# Redesigning a nanobody against an AlpA family phage regulatory protein

The target is an AlpA family phage regulatory protein from the Rhizobium/Agrobacterium group.

Target sequence: MKKLLNSRRFYRLSEILAPDGPIPISKSSWWNRVATGEFPSPVKLGPRTTAWRASDIEELIQRFEGGVNNER

Starting nanobody, numbered sequentially along the chain: QVQLQESGGGLVQPGGSLRLSCAASGFTFSEYSMYWVRQAPEKGLEWVSVIMYDGGDKYYADSVKGRFTVSRDNAKNTLYLQMNSLKPEDAAQYYCAKFTGPGSFNSKMVRGQGTQVTVSS

All structures and binding outcomes here are computed predictions rather than measurements.

## Round 1: D57Q + F105L

Q: Is predicted binding tighter, looser or the same with D57Q + F105L?

A: Looser. In the starting binder, Asp57 in CDR2 hydrogen-bonds to target Thr50, while Phe105 in CDR3 nestles against target Phe39, Pro40, Asp56, Glu59, Leu60 and Arg63. The variant cannot be placed reliably, and either replacement could be responsible. The starting design remains the current lead.

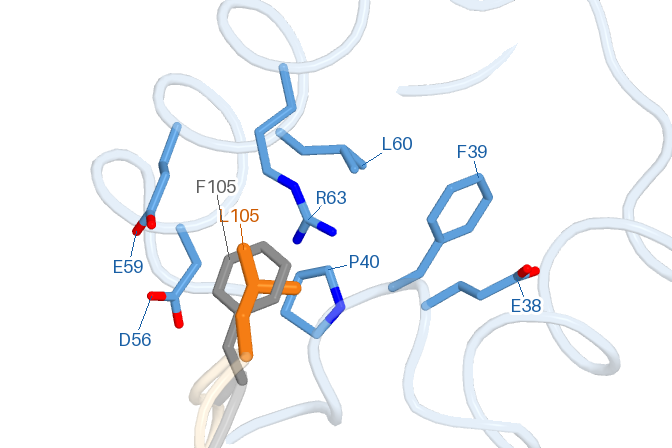
F105L near target Phe39, Pro40 and Leu60, with the old side chain gray, the new one orange and target residues blue. In every panel, a dashed line is a polar contact in that particular model; the discussion ignores those that don't recur across predictions.

## Round 2: F99L

Q: Were the binder to carry F99L, how would it fare against the current lead?

A: Likely better. Phe99 in CDR3 rests on target Val34 and Ala35, whereas leucine keeps only Val34. The binder's Trp47 also loses a backbone hydrogen bond to target Asn32, so the contacts do not explain the gain. F99L carries forward.

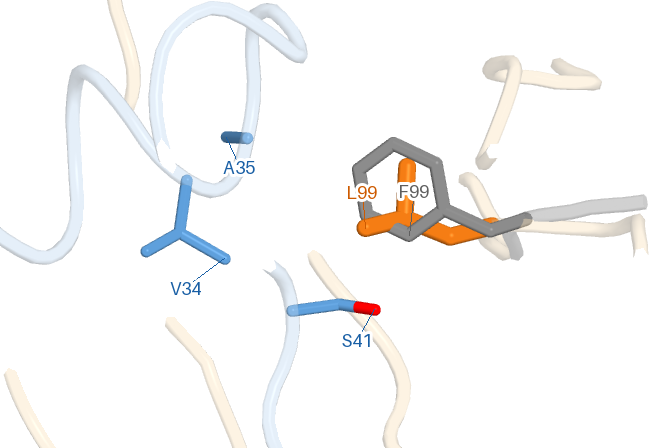
F99L beside target Val34, Ala35 and Ser41.

## Round 3: S33E + P102L

Q: Is S33E + P102L predicted to improve, impair or maintain binding?

A: It is predicted to improve binding. Neither original residue has a lasting contact. Now Glu33 in CDR1 lies against target Trp31, and Leu102 in CDR3 grazes target Ser41 and Arg53. Binder Glu31, Tyr35 and Tyr53 gain packing on target Pro47, Trp31 and Arg48, respectively. Glutamate's longer reach may help, as may freeing the loop from proline, but their effects cannot be separated. Both carry forward.

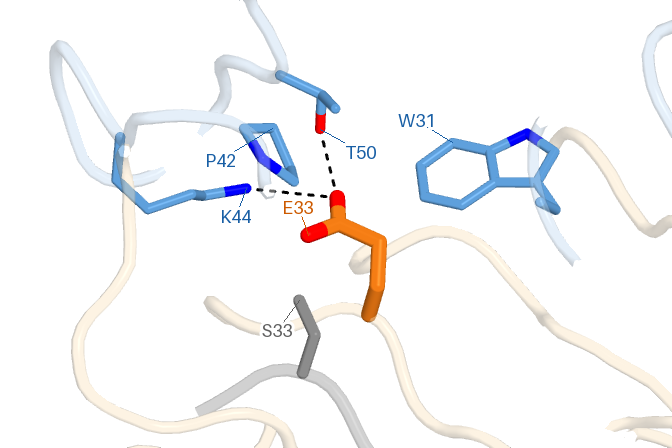
S33E beside target Trp31, Pro42 and Lys44.

## Round 4: E33F + G101Q

Q: What is the expected effect of E33F + G101Q?

A: It is expected to diminish binding. Binder Phe33 contacts target Trp31 and Pro42, and the backbone of binder Gln101 hydrogen-bonds to target Ser41. However, the binder's Glu31 lets go of target Lys44 and Pro47, which may offset the gains. Neither replacement is kept.

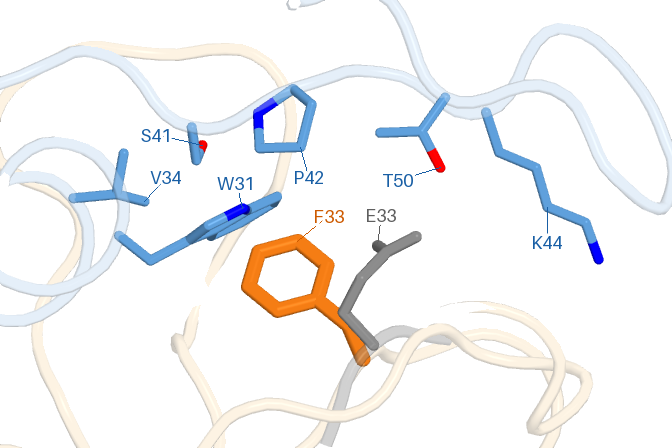
E33F beside target Trp31 and Pro42.

## Round 5: G56S

Q: What is the predicted verdict on G56S: tighter, looser or the same?

A: Much looser, so glycine stays. Neither residue makes a persistent target contact from this CDR2 position, leaving the drop unexplained. The loop may need a backbone shape that glycine adopts more easily.

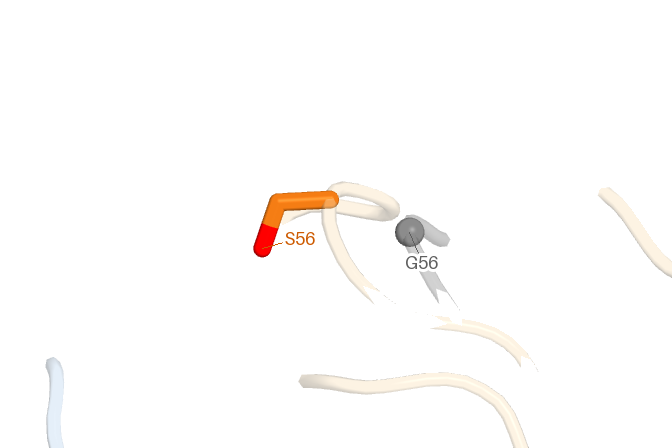
G56S, with no target residue near enough to draw.

## Round 6: M52Y + G103N

Q: How would a binder carrying M52Y + G103N compare with the current lead?

A: Likely far worse. In the lead, Met52 leans on target Trp31, and the Gly103 backbone hydrogen-bonds to target Ser41. The variant has no dependable binding arrangement and is dropped. Added bulk at either site could be the cause.

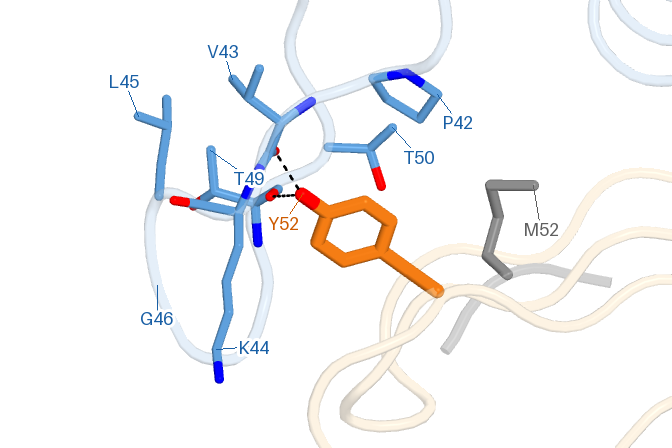
M52Y near target Pro42, Lys44 and Thr50.

## Round 7: S104P

Q: Is S104P expected to improve, impair or maintain binding?

A: It is predicted to impair binding severely. Binder Ser104 uses its backbone to hydrogen-bond with target Ser41. Proline keeps the backbone-to-backbone link and adds packing on target Pro40 and Asp56, but loses the other bond to Ser41. Its rigid ring and missing amide hydrogen plausibly suit this spot poorly. Serine stays.

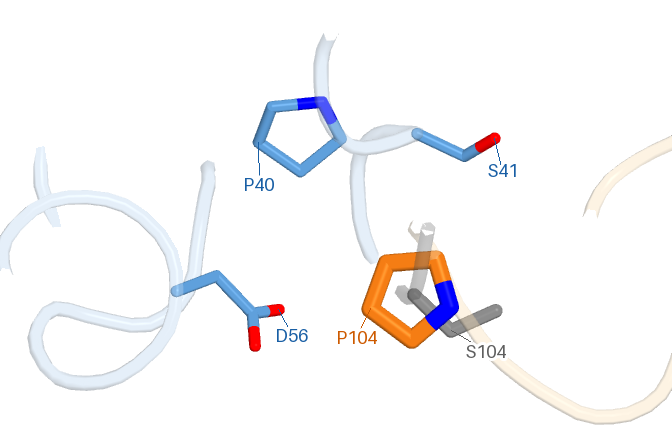
S104P beside target Pro40, Ser41 and Asp56.

## Round 8: F105W + S107L

Q: In short, what should we expect from F105W + S107L?

A: Binding is expected to fall sharply. The pair enlarges the binder's well-packed Phe105 and removes the hydroxyl of Ser107, which hydrogen-bonds to target Ser41. Either could matter, but no trustworthy complex emerges to inspect. The lead is unchanged.

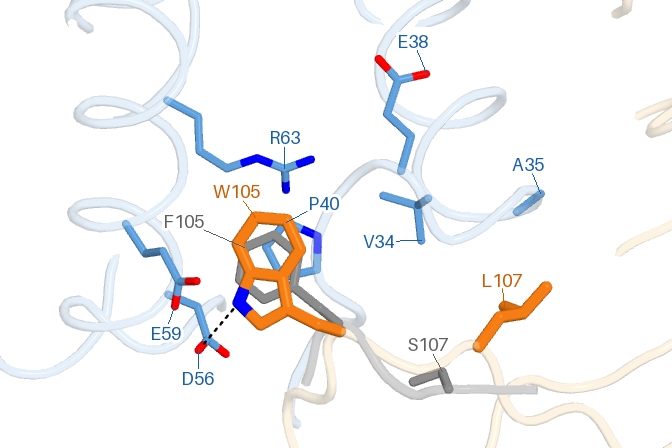
F105W + S107L near target Ala35, Pro40 and Glu59.

## Round 9: G103Y

Q: Does G103Y make modelled binding tighter, looser or the same?

A: Looser. The backbone hydrogen bond from binder Gly103 to target Ser41 gives way to a glancing touch. A bulky ring may keep this part of CDR3 from settling close, so glycine remains.

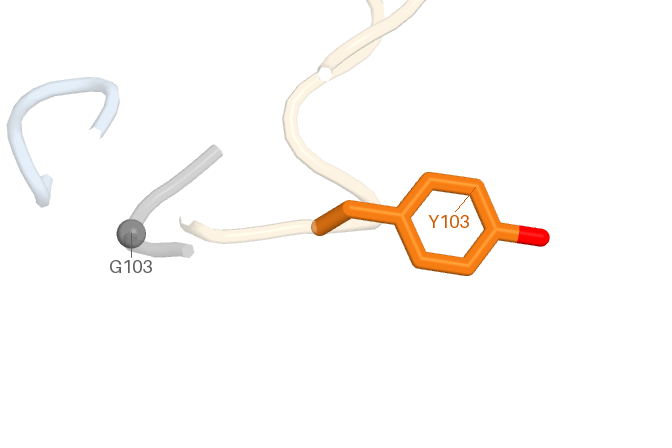
G103Y, with the old binder laid onto the new pose and no target residue near enough to draw.

## Round 10: F105S

Q: Were the binder to carry F105S, how would it fare?

A: Likely far worse than the lead, which stands. The variant finds no convincing placement. Small, polar serine presumably cannot cover target Phe39, Pro40 and Leu60 as a phenyl ring does.

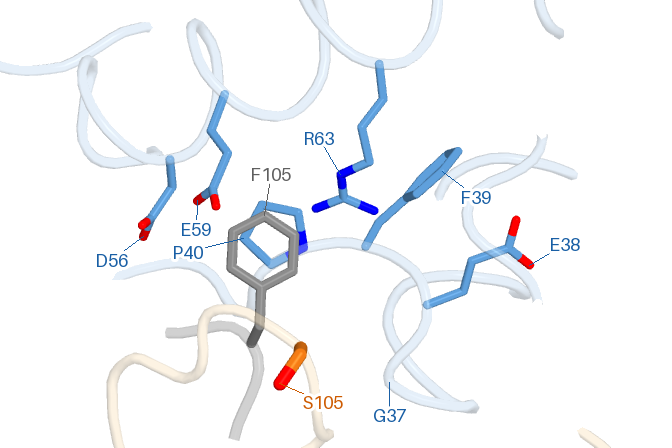
F105S near target Phe39, Pro40 and Arg63.

## Round 11: Y35D + V50Y

Q: Should Y35D + V50Y improve, impair or maintain modelled binding?

A: It is predicted to impair binding greatly. Binder Tyr35 and Val50 both press on target Trp31, and the tyrosine also reaches target Ala35. The variant's position is uncertain, but new charge and bulk may be poorly tolerated beside this nonpolar surface. Both are discarded.

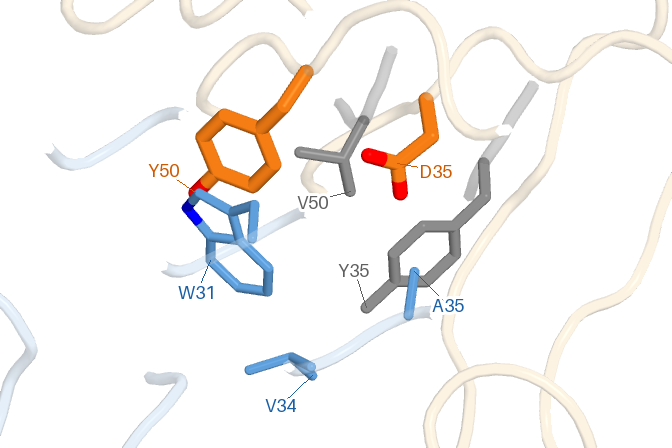
Y35D + V50Y near target Trp31, Val34 and Ala35.

## Round 12: E31V + F105W

Q: What effect is E31V + F105W expected to have?

A: Much weaker predicted binding. Binder Trp105 keeps phenylalanine's partners and adds a hydrogen bond to target Glu59. Binder Val31, though, only brushes target Lys44, giving up the backbone hydrogen bond there and the packing on target Pro47. That loss may matter, but neither replacement is tested alone. The lead holds.

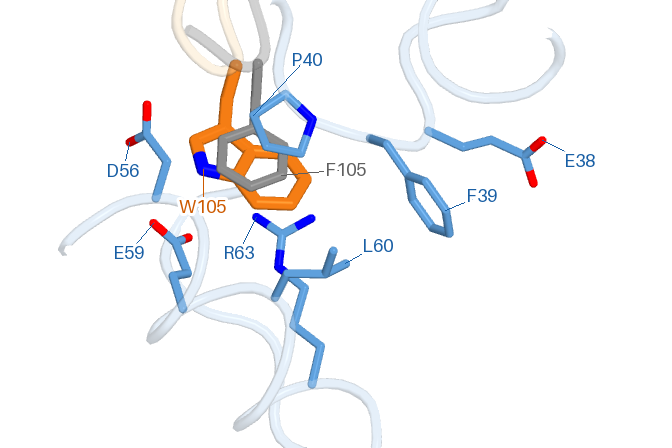
F105W among target Phe39, Pro40, Glu59 and Leu60.

## Round 13: F105Y

Q: Tighter, looser or the same: what is predicted for F105Y?

A: Looser. Tyrosine still meets target Phe39 and Pro40 but loses Asp56, Glu59, Leu60 and Arg63. The added hydroxyl seems to stop the ring seating against that helix. Phenylalanine stays.

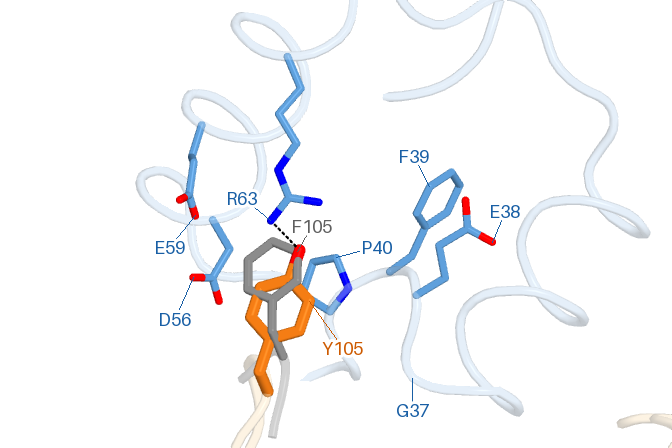
F105Y near target Phe39, Pro40 and Glu59.

## Round 14: M52Y + L102Y

Q: How would M52Y + L102Y fare relative to the current lead?

A: Likely far worse. Binder Tyr52 retains methionine's contact with target Trp31, and Tyr102 gains packing on target Val43, but binder Ser107 loses its hydrogen bond to target Ser41. The larger rings may shift the loops. Neither is kept.

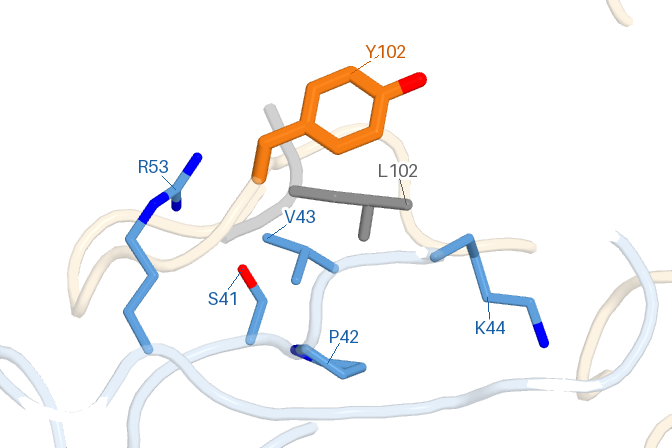
L102Y beside target Ser41, Val43 and Arg53.

## Round 15: L99F + G103S

Q: Is L99F + G103S expected to improve, impair or maintain binding?

A: It is predicted to impair binding badly. The restored Phe99 contacts target Val34, Ala35 and Ser41. Meanwhile, binder position 103 loses its hydrogen bond to target Ser41, and neighbouring Ser104 loses its backbone pairing there. Phenylalanine already trails leucine in round 2, so both replacements may contribute. The pair is dropped.

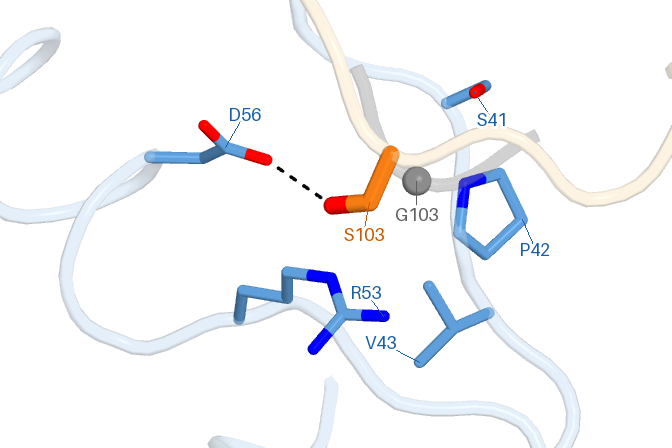
G103S near target Ser41, Val43 and Arg53.

## Round 16: E33A + L102T

Q: Briefly, what is the expected effect of E33A + L102T?

A: It is expected to diminish binding greatly. Binder Ala33 no longer reaches target Trp31, and Thr102, like leucine, makes only light contact. Binder Tyr35 also leaves Trp31, and Glu31 releases target Lys44 and Pro47. This suggests that Glu33 helps position CDR1, though the pair cannot prove it. The lead stands.

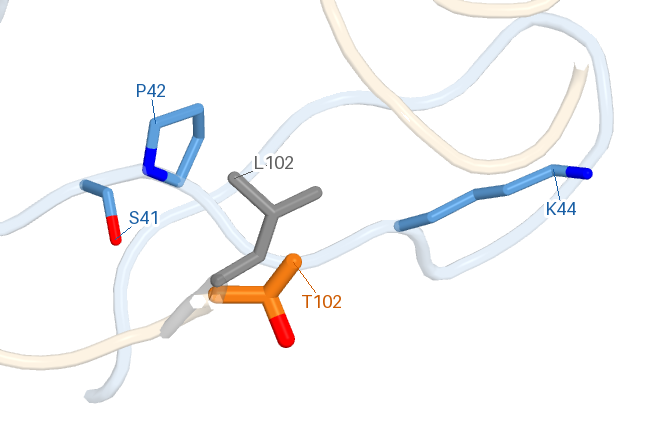
L102T near target Ser41, Pro42 and Lys44.

## Round 17: S107D

Q: Is computed binding tighter, looser or the same with S107D?

A: Much looser. Binder Ser107 hydrogen-bonds to target Ser41, while the aspartate variant cannot be positioned with confidence. Trading a neutral hydrogen-bond donor for a negative charge near target Glu38 may be unfavourable. Serine remains.

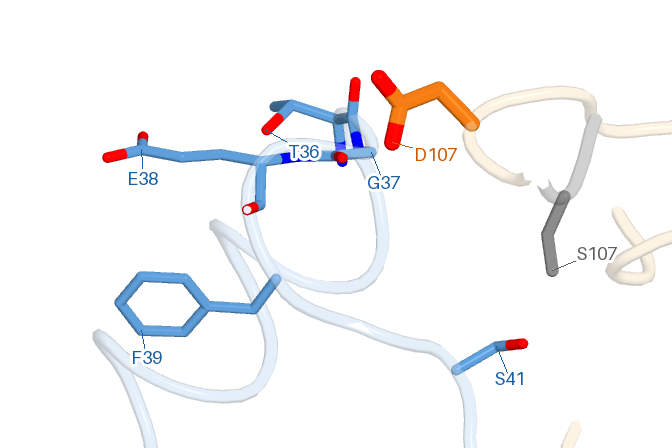
S107D laid onto the earlier design's pose, near target Glu38, Phe39 and Ser41.

## Round 18: L99Y + T100D

Q: Were the binder to carry L99Y + T100D, how would it compare with the lead?

A: Likely better. In the lead, Leu99 only skims target Val34 and Ser41. Tyrosine packs against both and hydrogen-bonds to the target backbone at Val34 and Ala35, which leucine and phenylalanine side chains cannot do. Binder Asp100, like threonine, makes no lasting contact, while Gly101 gains a backbone pairing with target Lys44. The hydroxyl is a plausible cause, but Asp100 could help indirectly. Both carry forward.

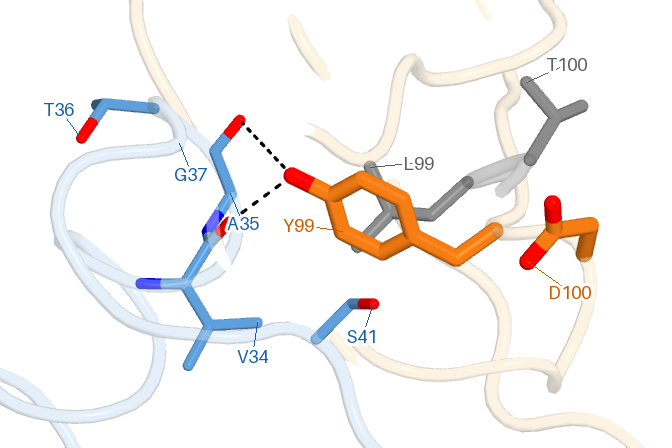
L99Y + T100D near target Val34, Ala35 and Ser41.

## The resulting design

The best design comes from round 18. It carries S33E + F99Y + T100D + P102L relative to the start and is predicted to bind far better, with a confidently modelled interface.

Final sequence: QVQLQESGGGLVQPGGSLRLSCAASGFTFSEYEMYWVRQAPEKGLEWVSVIMYDGGDKYYADSVKGRFTVSRDNAKNTLYLQMNSLKPEDAAQYYCAKYDGLGSFNSKMVRGQGTQVTVSS

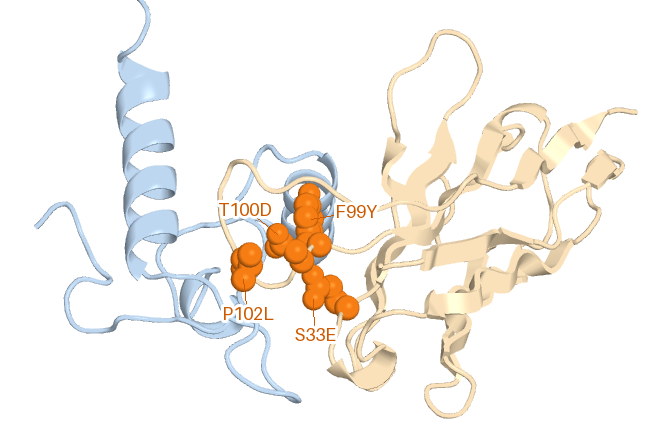
The final complex, with the target pale blue, the binder pale orange and side chains that differ from the start as orange spheres.

## What this target wants from a binder

The predictions favor phenylalanine at binder position 105, against the patch around target Phe39, Pro40 and Leu60. Serine and tyrosine each fare worse there, as do pairs containing leucine or tryptophan. Target Trp31 is another anchor, surrounded by binder Glu33 and the largely nonpolar Tyr35, Trp47, Val50, Met52 and Tyr59.

Along the target loop from Ser41 to Lys44, the models favor backbone hydrogen bonds from binder Glu31, Gly101, Gly103 and Ser104, supported by a small, neutral Ser107. They also favor binder Tyr99, able to hydrogen-bond to the target backbone at Val34 and Ala35, though it is tested only alongside Asp100.

The predictions argue against replacing binder Gly56 or Gly103, putting proline at 104 or placing aspartate at 107. Extra packing alone is a poor guide: several variants gain it, lose hydrogen bonds to the target loop and are predicted to bind less well.